# Antibody mutations at the surface of a UPF0235 protein

A phenylalanine at the end of a helix marks the binding site on the target, the bacterial UPF0235 protein EPO44_18040. The binder is an antibody Fv.

Target sequence: MAFKIWITVKPQAKREEVKKTAEGEYAASVHAPAREGKANEALVELLADHFSVPKSSVKIIRGQTGRKKLVEIT

Starting design: VH: QVQLVQSGAEVKKPGASVKVSCKAFGYTFLPYVIHWVRQAPGQGLEWVGWIIIDLGIANYAQKFQGRVTMTRDTSISTAYMELSRLRSDDTAVYYCARNDNKRSSRETGSYWGQGTMVTVSS VL: DIQMTQSPSSVSASVGDRVTIACRASQSISKDLNWYQQRPGKAPQLLIYAANKLESGVPSRFSGSGSGTDFTLTINSLQPEDFATYYCQQNYKNPYTFGGGTKLEIK

In silico complex, binder last:
Amino acid sequence: MAFKIWITVKPQAKREEVKKTAEGEYAASVHAPAREGKANEALVELLADHFSVPKSSVKIIRGQTGRKKLVEIT
Amino acid sequence: QVQLVQSGAEVKKPGASVKVSCKAFGYTFLPYVIHWVRQAPGQGLEWVGWIIIDLGIANYAQKFQGRVTMTRDTSISTAYMELSRLRSDDTAVYYCARNDNKRSSRETGSYWGQGTMVTVSS
Amino acid sequence: DIQMTQSPSSVSASVGDRVTIACRASQSISKDLNWYQQRPGKAPQLLIYAANKLESGVPSRFSGSGSGTDFTLTINSLQPEDFATYYCQQNYKNPYTFGGGTKLEIK
């Protein structure tokens, strides 16, 4: 079953971390800058590690260019 | 020290359901994944699925889709696997397993329960 | 699904021997390959993760190698406790699949 969560991304962070802020909502801090898709690549890796799933189980399905993203986990 | 303790052996008839529990001890139940793996007598290991404990969502191998449900109760650090419409070829030892650390969290598991024998016979 | 093919299905060897077990994936799995040991009547135990990284507490006589589709578990200087069944498993994508196992028996 696929599951969808909202992620608010904090780019250019000193520490990479994932923090649950509400049911189905997380804040994700990534080292990468917000541009050129680098934050998205870092986000997928960070979420895969956080949830202990393969990278292929994590897909950004909305908000590719914004800081608030809808992520599907399968 | 991390420990997974499973419920006891079950004998079931074809068409029944079984629910196996896996209670975690040691450290934080979150943010780990619990995998379920079975082994028929004299056979190899077969992955049944996993559950993401924080989210309560599961992924199942296709052959079990529609017959297996994986759940958890975070208040008692316990994961469950329920298998319905049992058949004789579901006779197996069912294991739960947990990963060890963040970088190796994607493997099936560094820690295994003792196994639960489920016997399905007419 | 990614099929995992182990060879041989069984091997007879003596204490002190060197044994090599192969595992082949039906498509590239990068280094997302684990090796497990299972003694009769016991749960499996992780030996190697990420193809070549030794799990904590595993003796250094165990080693893993490979990337992509072809992987190897090597056991140097077999000990009596090493007579068991060995499984590879890919964790590259769901469903996580196991090889068929290799039974290592005393000669």

All structures and outcomes are computed rather than measured, with each change in binding reflecting how a structure prediction model rates that variant's interface.

The prefixes H: and L: mark the antibody's heavy and light chains, numbered sequentially along each chain, and unprefixed residues belong to the target. Each variant is compared with the parent sequence, the best design up to that point.

## Variant 1: H:Val33→Leu/H:Ile52→Val/H:Leu55→Ile

What happens when aliphatic side chains in CDR-H1 and CDR-H2 change shape?

Result: Predicted affinity falls. In the parent sequence, H:Val33 rests on Ser52, H:Ile52 on Phe51 and Val53, and H:Leu55 on Phe3, Tyr26 and Phe51. The variant cannot be placed reliably, suggesting that hydrophobicity alone is not enough.

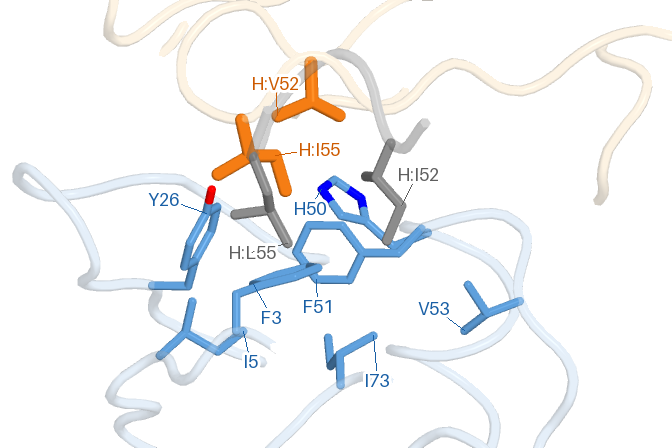
H:Leu55→Ile/H:Ile52→Val near Phe3, Phe51 and Val53, with old side chains gray, new ones orange and target residues blue. Only one of the repeated predictions is pictured each time, with dashes for its possible hydrogen bonds; the description keeps to bonds found in a majority of the models.

## Variant 2: H:Asn59→Asp/H:Ser105→Gly/L:Asn94→His

How does replacing three small polar residues affect the interface?

Result: The modelled interface deteriorates. Originally, H:Asn59 hydrogen-bonds to the Thr74 backbone and L:Asn94 to Ser57, while H:Ser105 lies against Ser52. Aspartate lacks asparagine's hydrogen-bond donor, which may matter, but the new binding geometry is too uncertain to tell.

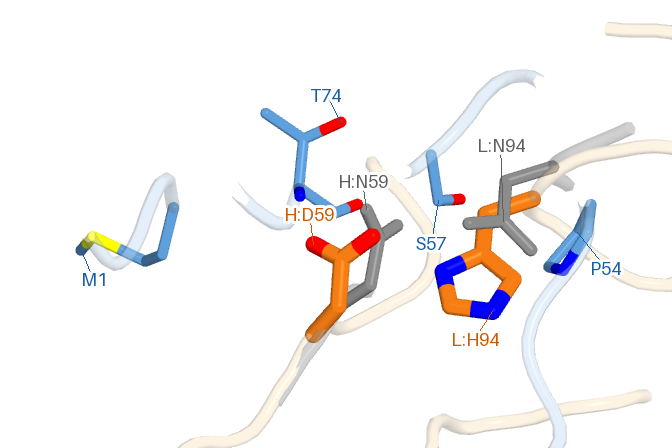
L:Asn94→His/H:Asn59→Asp beside Pro54, Ser57 and Thr74.

## Variant 3: H:Lys102→Ile/H:Arg106→Ser/L:Tyr96→Arg

What follows when positive charge leaves CDR-H3 and appears in CDR-L3?

Result: These mutations are predicted to impair binding. They remove H:Arg106, which forms a salt bridge with Asp49, and the L:Tyr96 ring that meets Pro54. H:Lys102 has no steady contact to lose. No dependable pose emerges to show what the replacements do.

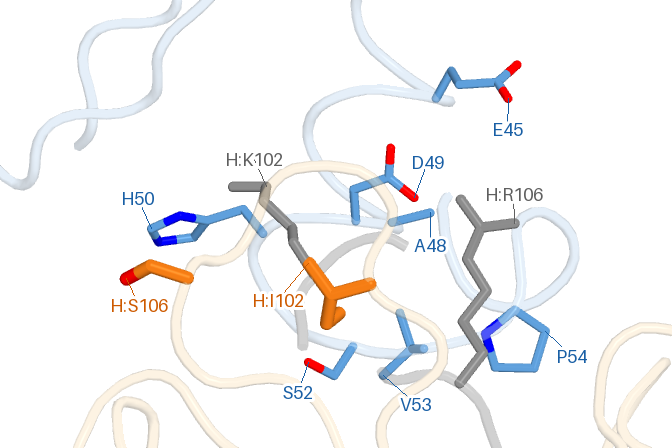
H:Arg106→Ser/H:Lys102→Ile, superimposed on the parent pose near Glu45, Asp49 and Val53.

## Variant 4: H:Ile57→Leu

What does moving one side-chain branch in CDR-H2 do?

Result: Predicted affinity rises, and this variant becomes the parent sequence. Leucine keeps isoleucine's contacts with Phe3 and Ile73 and also reaches Thr74. Its shape seems to suit this patch well enough to outweigh a lost backbone hydrogen bond between H:Ala58 and Met1.

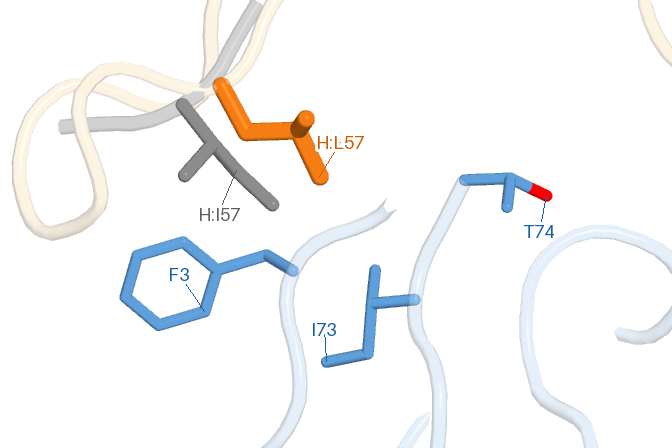
H:Ile57→Leu with Phe3, Ile73 and Thr74.

## Variant 5: H:Ile52→Phe/L:Tyr92→Trp/L:Asn94→Val

How does the site respond to added aromatic bulk and a valine?

Result: The modelled interface deteriorates sharply, and the antibody's placement becomes unreliable. Phenylalanine may crowd the space H:Ile52 fills against Phe51 and Val53, while valine cannot reproduce the hydrogen bond from L:Asn94 to Ser57. The original L:Tyr92 only grazes Pro54 and Ser56.

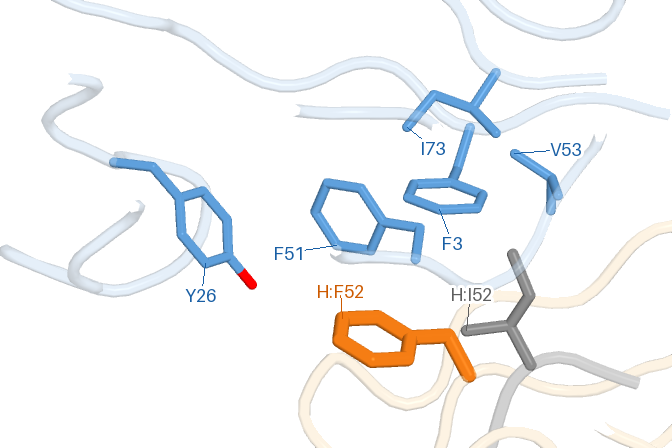
H:Ile52→Phe among Phe3, Phe51 and Val53.

## Variant 6: H:Ile52→Val/L:Tyr92→Trp/L:Asn94→Leu

What if the same positions take valine, tryptophan and leucine?

Result: Predicted affinity falls. The shorter H:Val52 keeps Phe51 but loses Val53, and L:Leu94 keeps Pro54 but gives up the Ser57 hydrogen bond. L:Trp92 is as peripheral as the tyrosine. H:Trp50 and H:Asn59 also let go of Thr74, so several losses probably add up.

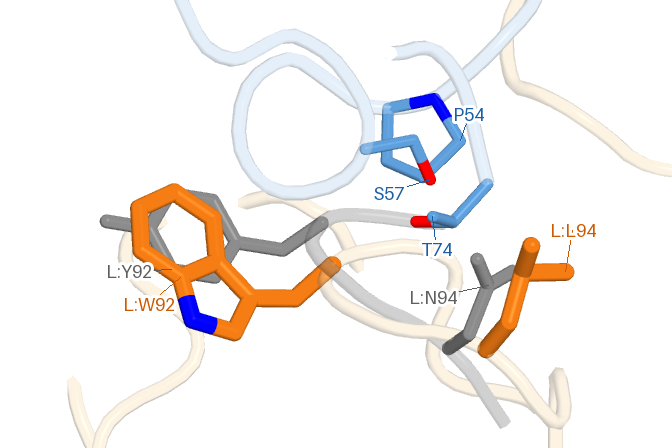
L:Asn94→Leu/L:Tyr92→Trp near Pro54, Ser57 and Thr74.

## Variant 7: L:Asn94→Gln

What is the effect of lengthening a CDR-L3 amide by one methylene?

Result: This mutation is predicted to impair binding severely. Asparagine sits against Pro54 and hydrogen-bonds to Ser57, whereas the glutamine variant has no trustworthy pose. Since both carry an amide, its exact reach appears to matter.

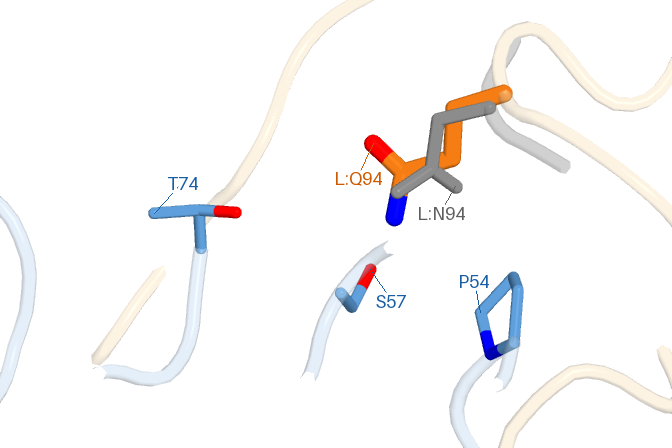
L:Asn94→Gln, overlaid on the parent pose beside Pro54 and Ser57.

## Variant 8: H:Arg106→Phe

How does an aromatic ring compare with arginine in CDR-H3?

Result: Predicted affinity falls steeply. In the current parent sequence, H:Arg106 forms salt bridges with Glu45 and Asp49 and touches Ala48 and Ser52. The variant's geometry is uncertain, but phenylalanine offers neither charge nor hydrogen-bond donors, a likely mismatch for this acidic helix face.

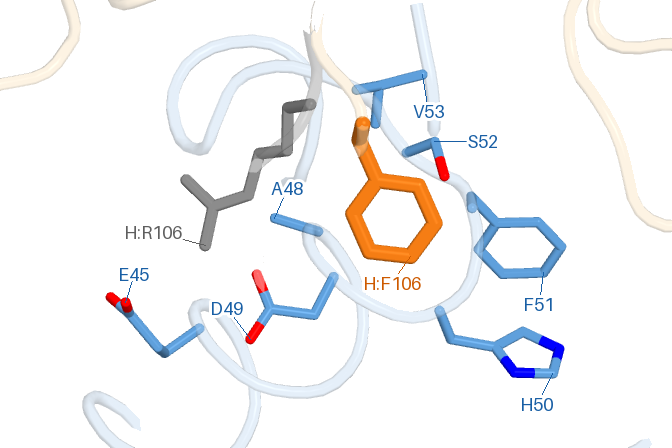
H:Arg106→Phe, laid onto the parent pose near Glu45, Ala48 and Asp49.

## Variant 9: H:Leu55→Gln/H:Asn59→Asp/L:Asn91→Asp

What comes of introducing an amide and two acids?

Result: The modelled interface deteriorates greatly, leaving no reliable pose. Polar glutamine may be a poor substitute for H:Leu55 against Phe3 and Phe51. However, H:Asn59, bonded to the Thr74 backbone, and L:Asn91, at the edge of Pro54, also change, so the cause is unresolved.

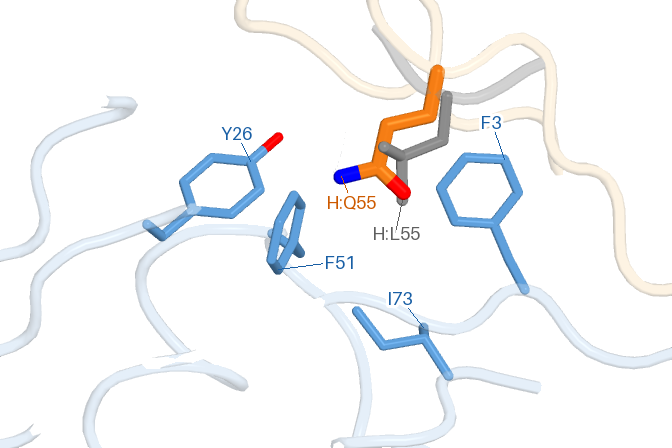
H:Leu55→Gln, superimposed on the parent pose among Phe3, Tyr26 and Phe51.

## Variant 10: H:Val33→Ala/H:Leu55→Met/L:Tyr96→Glu

How do a smaller side chain, a flexible one and an acid fare together?

Result: Predicted affinity rises strongly, and all three mutations enter the parent sequence. H:Ala33 retains the Ser52 contact and adds a backbone-to-backbone hydrogen bond with Phe51. H:Met55 reaches Ile73 as well as Phe3 and Phe51, while L:Glu96 takes tyrosine's place against Pro54.

Nearby, H:Pro31 meets His50 and H:His35 bonds to the Ser52 backbone, although H:Arg106 loses its Asp49 salt bridge. Alanine may let CDR-H1 approach more closely, but this variant cannot apportion the credit.

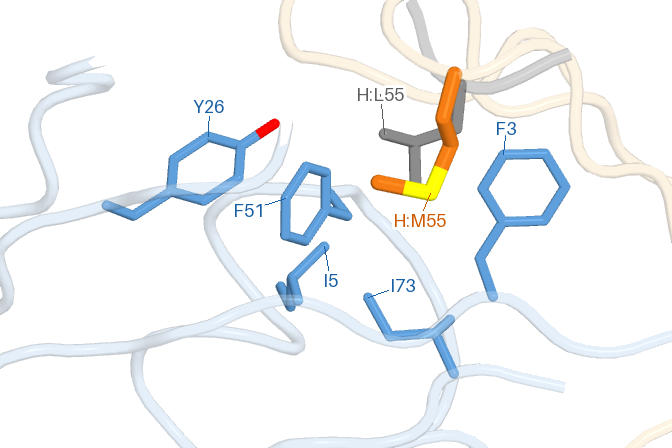
H:Leu55→Met with Phe3, Phe51 and Ile73.

## Variant 11: L:Glu96→Tyr

What does restoring this tyrosine alone do?

Result: The reversal is predicted to impair binding. Both residues contact Pro54, but tyrosine costs the salt bridge from L:Asp32 to Lys55 and the hydrogen bond from the H:Asn99 backbone to Ser52. New H:Asn101 contacts with Ala48 and Asp49 apparently do not compensate. Glutamate may be favored for its smaller size or its charge in the region of Lys55.

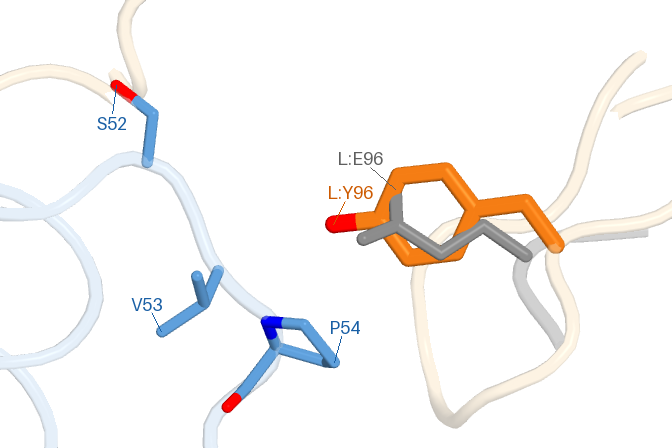
L:Glu96→Tyr beside Ser52, Val53 and Pro54.

## Variant 12: H:Ile52→Trp/L:Asp32→Tyr/L:Asn94→Thr

What happens with two new aromatic residues and a threonine?

Result: There is a large fall in predicted affinity, with no credible pose. Tyrosine cannot keep the L:Asp32 salt bridge to Lys55. Tryptophan may overfill the space at Phe51 and Val53, and threonine may miss asparagine's bond to Ser57.

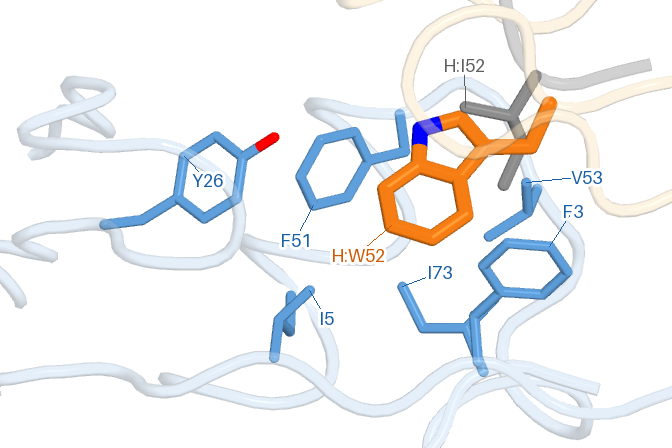
H:Ile52→Trp near Phe3, Phe51 and Val53.

## Variant 13: H:Pro31→Gln/H:Met55→Leu/H:Asn99→Leu

What follows from one mutation in each heavy-chain CDR?

Result: The modelled interface improves, making this the parent sequence. The mutated residues do not explain why, since each loses contact. H:Gln31 merely brushes His50, H:Leu55 keeps Phe3 and Phe51 but not Ile73, and H:Leu99 lacks the earlier backbone bond to Ser52. H:Ala33 and H:His35 also lose their hydrogen bonds to the target.

The gain may come indirectly through H:Asn101, which now settles against Asp49 and hydrogen-bonds to it and to the Ala48 backbone.

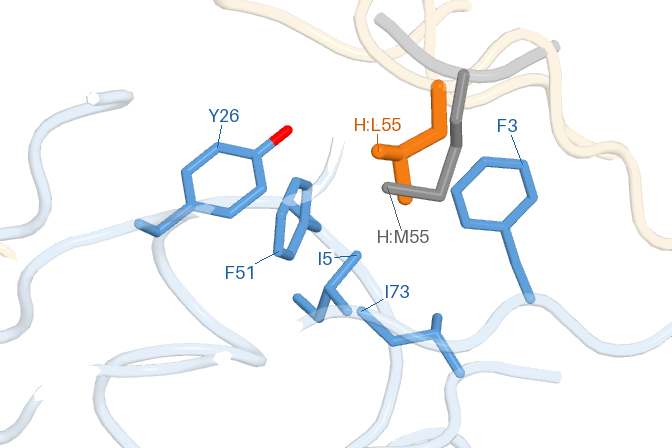
H:Met55→Leu among Phe3, Phe51 and Ile73.

## Variant 14: H:Asp54→Pro/H:Leu55→Asn/H:Asp100→Arg

How does the design respond when two aspartates and a leucine are replaced?

Result: Predicted affinity falls. H:Pro54 touches Phe3 but forfeits aspartate's salt bridge to Lys20 and hydrogen bond to Tyr26. H:Asn55 trades Phe51 for a bond to the Ala2 backbone, and H:Arg100 loses a marginal Ser52 contact. Although H:Gln31 gains bonds to His50, H:Ile52 leaves Phe51 and H:Leu57 leaves Phe3 and Ile73, suggesting that CDR-H2 is partly unseated.

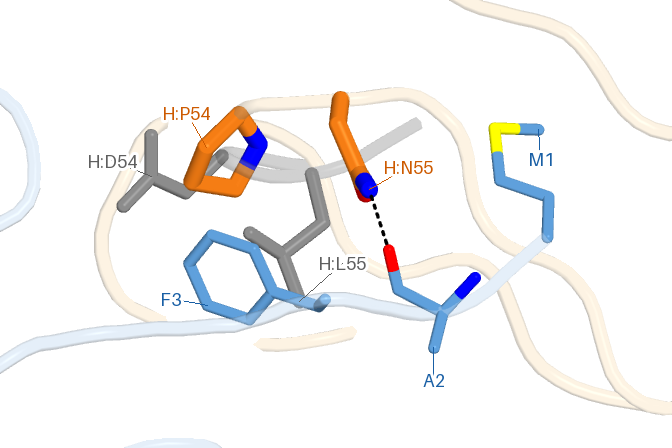
H:Leu55→Asn/H:Asp54→Pro near Met1, Ala2 and Phe3, with the parent binder overlaid on the new pose.

## Variant 15: H:Asn59→Gln/H:Ser105→Tyr/L:Glu96→Trp

What is the effect of enlarging three side chains?

Result: The combination is predicted to impair binding greatly. H:Gln59 keeps the Thr74 backbone bond and adds one to Met1, while H:Tyr105 lies against Glu17 where serine only skims Glu16. L:Trp96 makes just glancing contact with Ser52 and Pro54. Losing glutamate's fit at Pro54 may contribute, but the contacts do not explain so large a change.

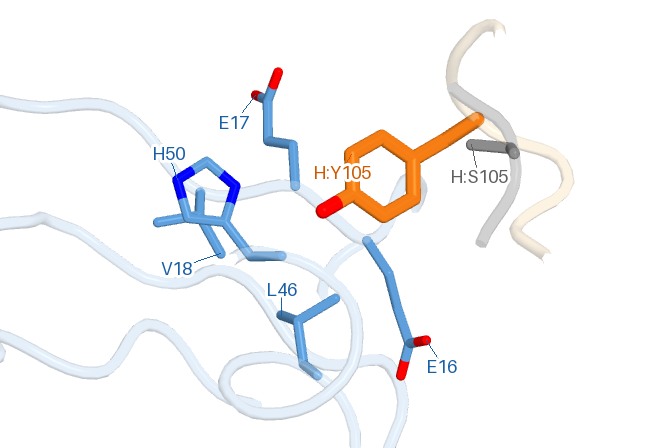
H:Ser105→Tyr beside Glu16, Glu17 and His50.

## Variant 16: H:Leu57→Asn/H:Arg106→Gly/L:Asn94→Pro

How do asparagine, glycine and proline fare in three different loops?

Result: The modelled interface deteriorates. H:Asn57 keeps Phe3 and bonds to the Met1 and Ile73 backbones, but lacks leucine's broader packing. H:Gly106 loses arginine's bonds to the Asp49 and His50 backbones, though H:Lys102 takes them up. L:Pro94 loses the Ser57 bond, and H:Asn101 its bonds to Ala48 and Asp49. The new contacts seem insufficient to replace the old.

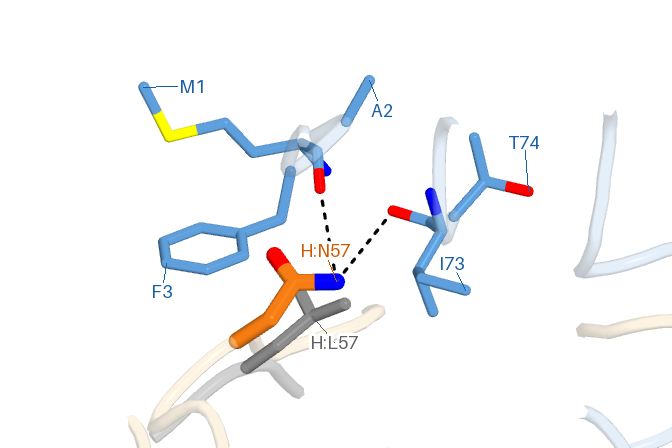
H:Leu57→Asn with Met1, Phe3 and Ile73.

## Variant 17: H:Thr28→Asn/H:Asn101→Ile/L:Glu96→Tyr

What happens when both CDR3 loops become less polar, alongside a CDR-H1 mutation?

Result: Predicted affinity falls. H:Ile101 makes no steady contact, whereas asparagine hydrogen-bonds to Asp49 and the Ala48 and Val53 backbones. That loss is a plausible cause, though H:Lys102 and H:Arg103 gain contacts with Asp49. L:Tyr96, unfavorable alone in variant 11, may contribute despite a new bond to the Ser52 backbone. Neither H:Thr28 nor its replacement steadily engages the target.

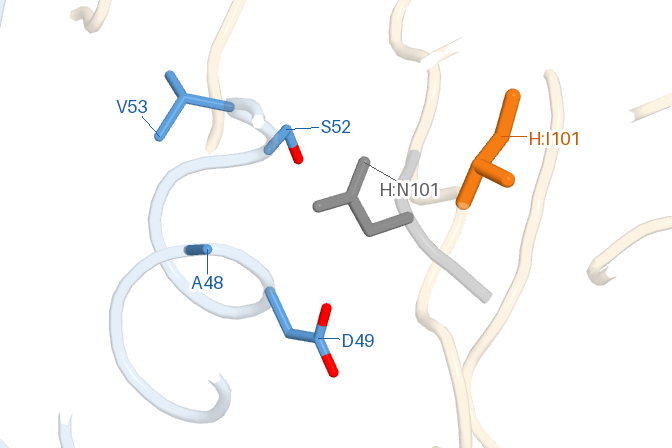
H:Asn101→Ile near Ala48, Asp49, Ser52 and Val53.

## Variant 18: H:Leu55→Phe/L:Asn91→Ile/L:Lys93→Tyr

What comes of a new ring in CDR-H2 and a more hydrophobic CDR-L3?

Result: These mutations are predicted to impair binding. H:Phe55 meets Phe3 and Phe51 just as leucine does, and both light-chain positions stay at the fringe near Pro54. H:Asn101 loses its hydrogen bond to Asp49, but gains elsewhere, including the L:Asp32 salt bridge to Lys55, leave the explanation unclear.

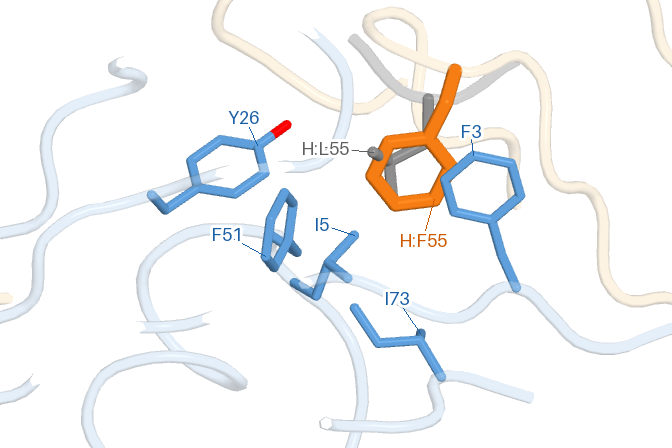
H:Leu55→Phe among Phe3, Tyr26 and Phe51.

## The final design

Variant 13 is the best overall, with predicted affinity far above that of the starting design. It carries H:Pro31→Gln/H:Val33→Ala/H:Ile57→Leu/H:Asn99→Leu/L:Tyr96→Glu, and its interface is modelled with confidence.

Final sequence: VH: QVQLVQSGAEVKKPGASVKVSCKAFGYTFLQYAIHWVRQAPGQGLEWVGWIIIDLGLANYAQKFQGRVTMTRDTSISTAYMELSRLRSDDTAVYYCARLDNKRSSRETGSYWGQGTMVTVSS VL: DIQMTQSPSSVSASVGDRVTIACRASQSISKDLNWYQQRPGKAPQLLIYAANKLESGVPSRFSGSGSGTDFTLTINSLQPEDFATYYCQQNYKNPETFGGGTKLEIK

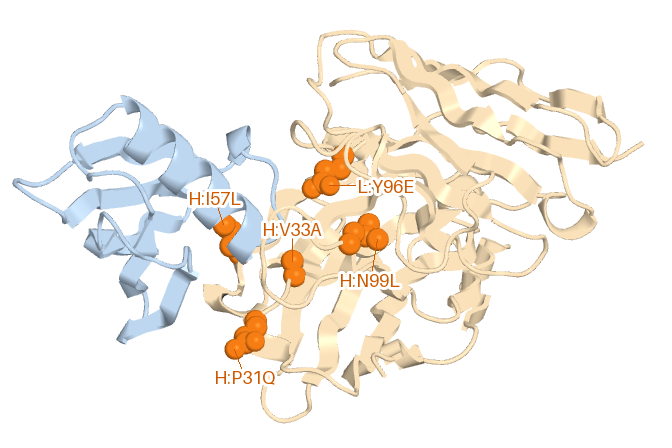
The final complex, with the target pale blue, the binder pale orange and side chains that differ from the start as orange spheres.

## What this target wants from a binder

The predictions favor medium-sized aliphatic side chains on the hydrophobic patch formed by Phe3, Phe51, Val53 and Ile73. H:Ile52, H:Leu55 and H:Leu57 supply them, with H:Trp50 alongside. Polar partners border the patch: H:Asp54 for Lys20 and Tyr26, and H:Asn59 for the Thr74 backbone.

Along the acidic helix, the models favor hydrogen-bond donors and positive charge. H:Asn101 bonds to Asp49 and nearby backbone, H:Arg103 forms a salt bridge with Asp49, and H:Arg106 bonds to the Asp49 and His50 backbones. Around Pro54 and Ser57, single mutations support the short amide of L:Asn94 over glutamine, and L:Glu96 over tyrosine.

The clearest things to avoid, by predicted affinity, are lengthening L:Asn94 and replacing H:Arg106 with phenylalanine. Aromatic replacements for H:Ile52, polar ones for H:Leu55 or H:Leu57, and loss of H:Asp54 or H:Asn101 also look unfavorable, although that evidence comes only from combined mutations.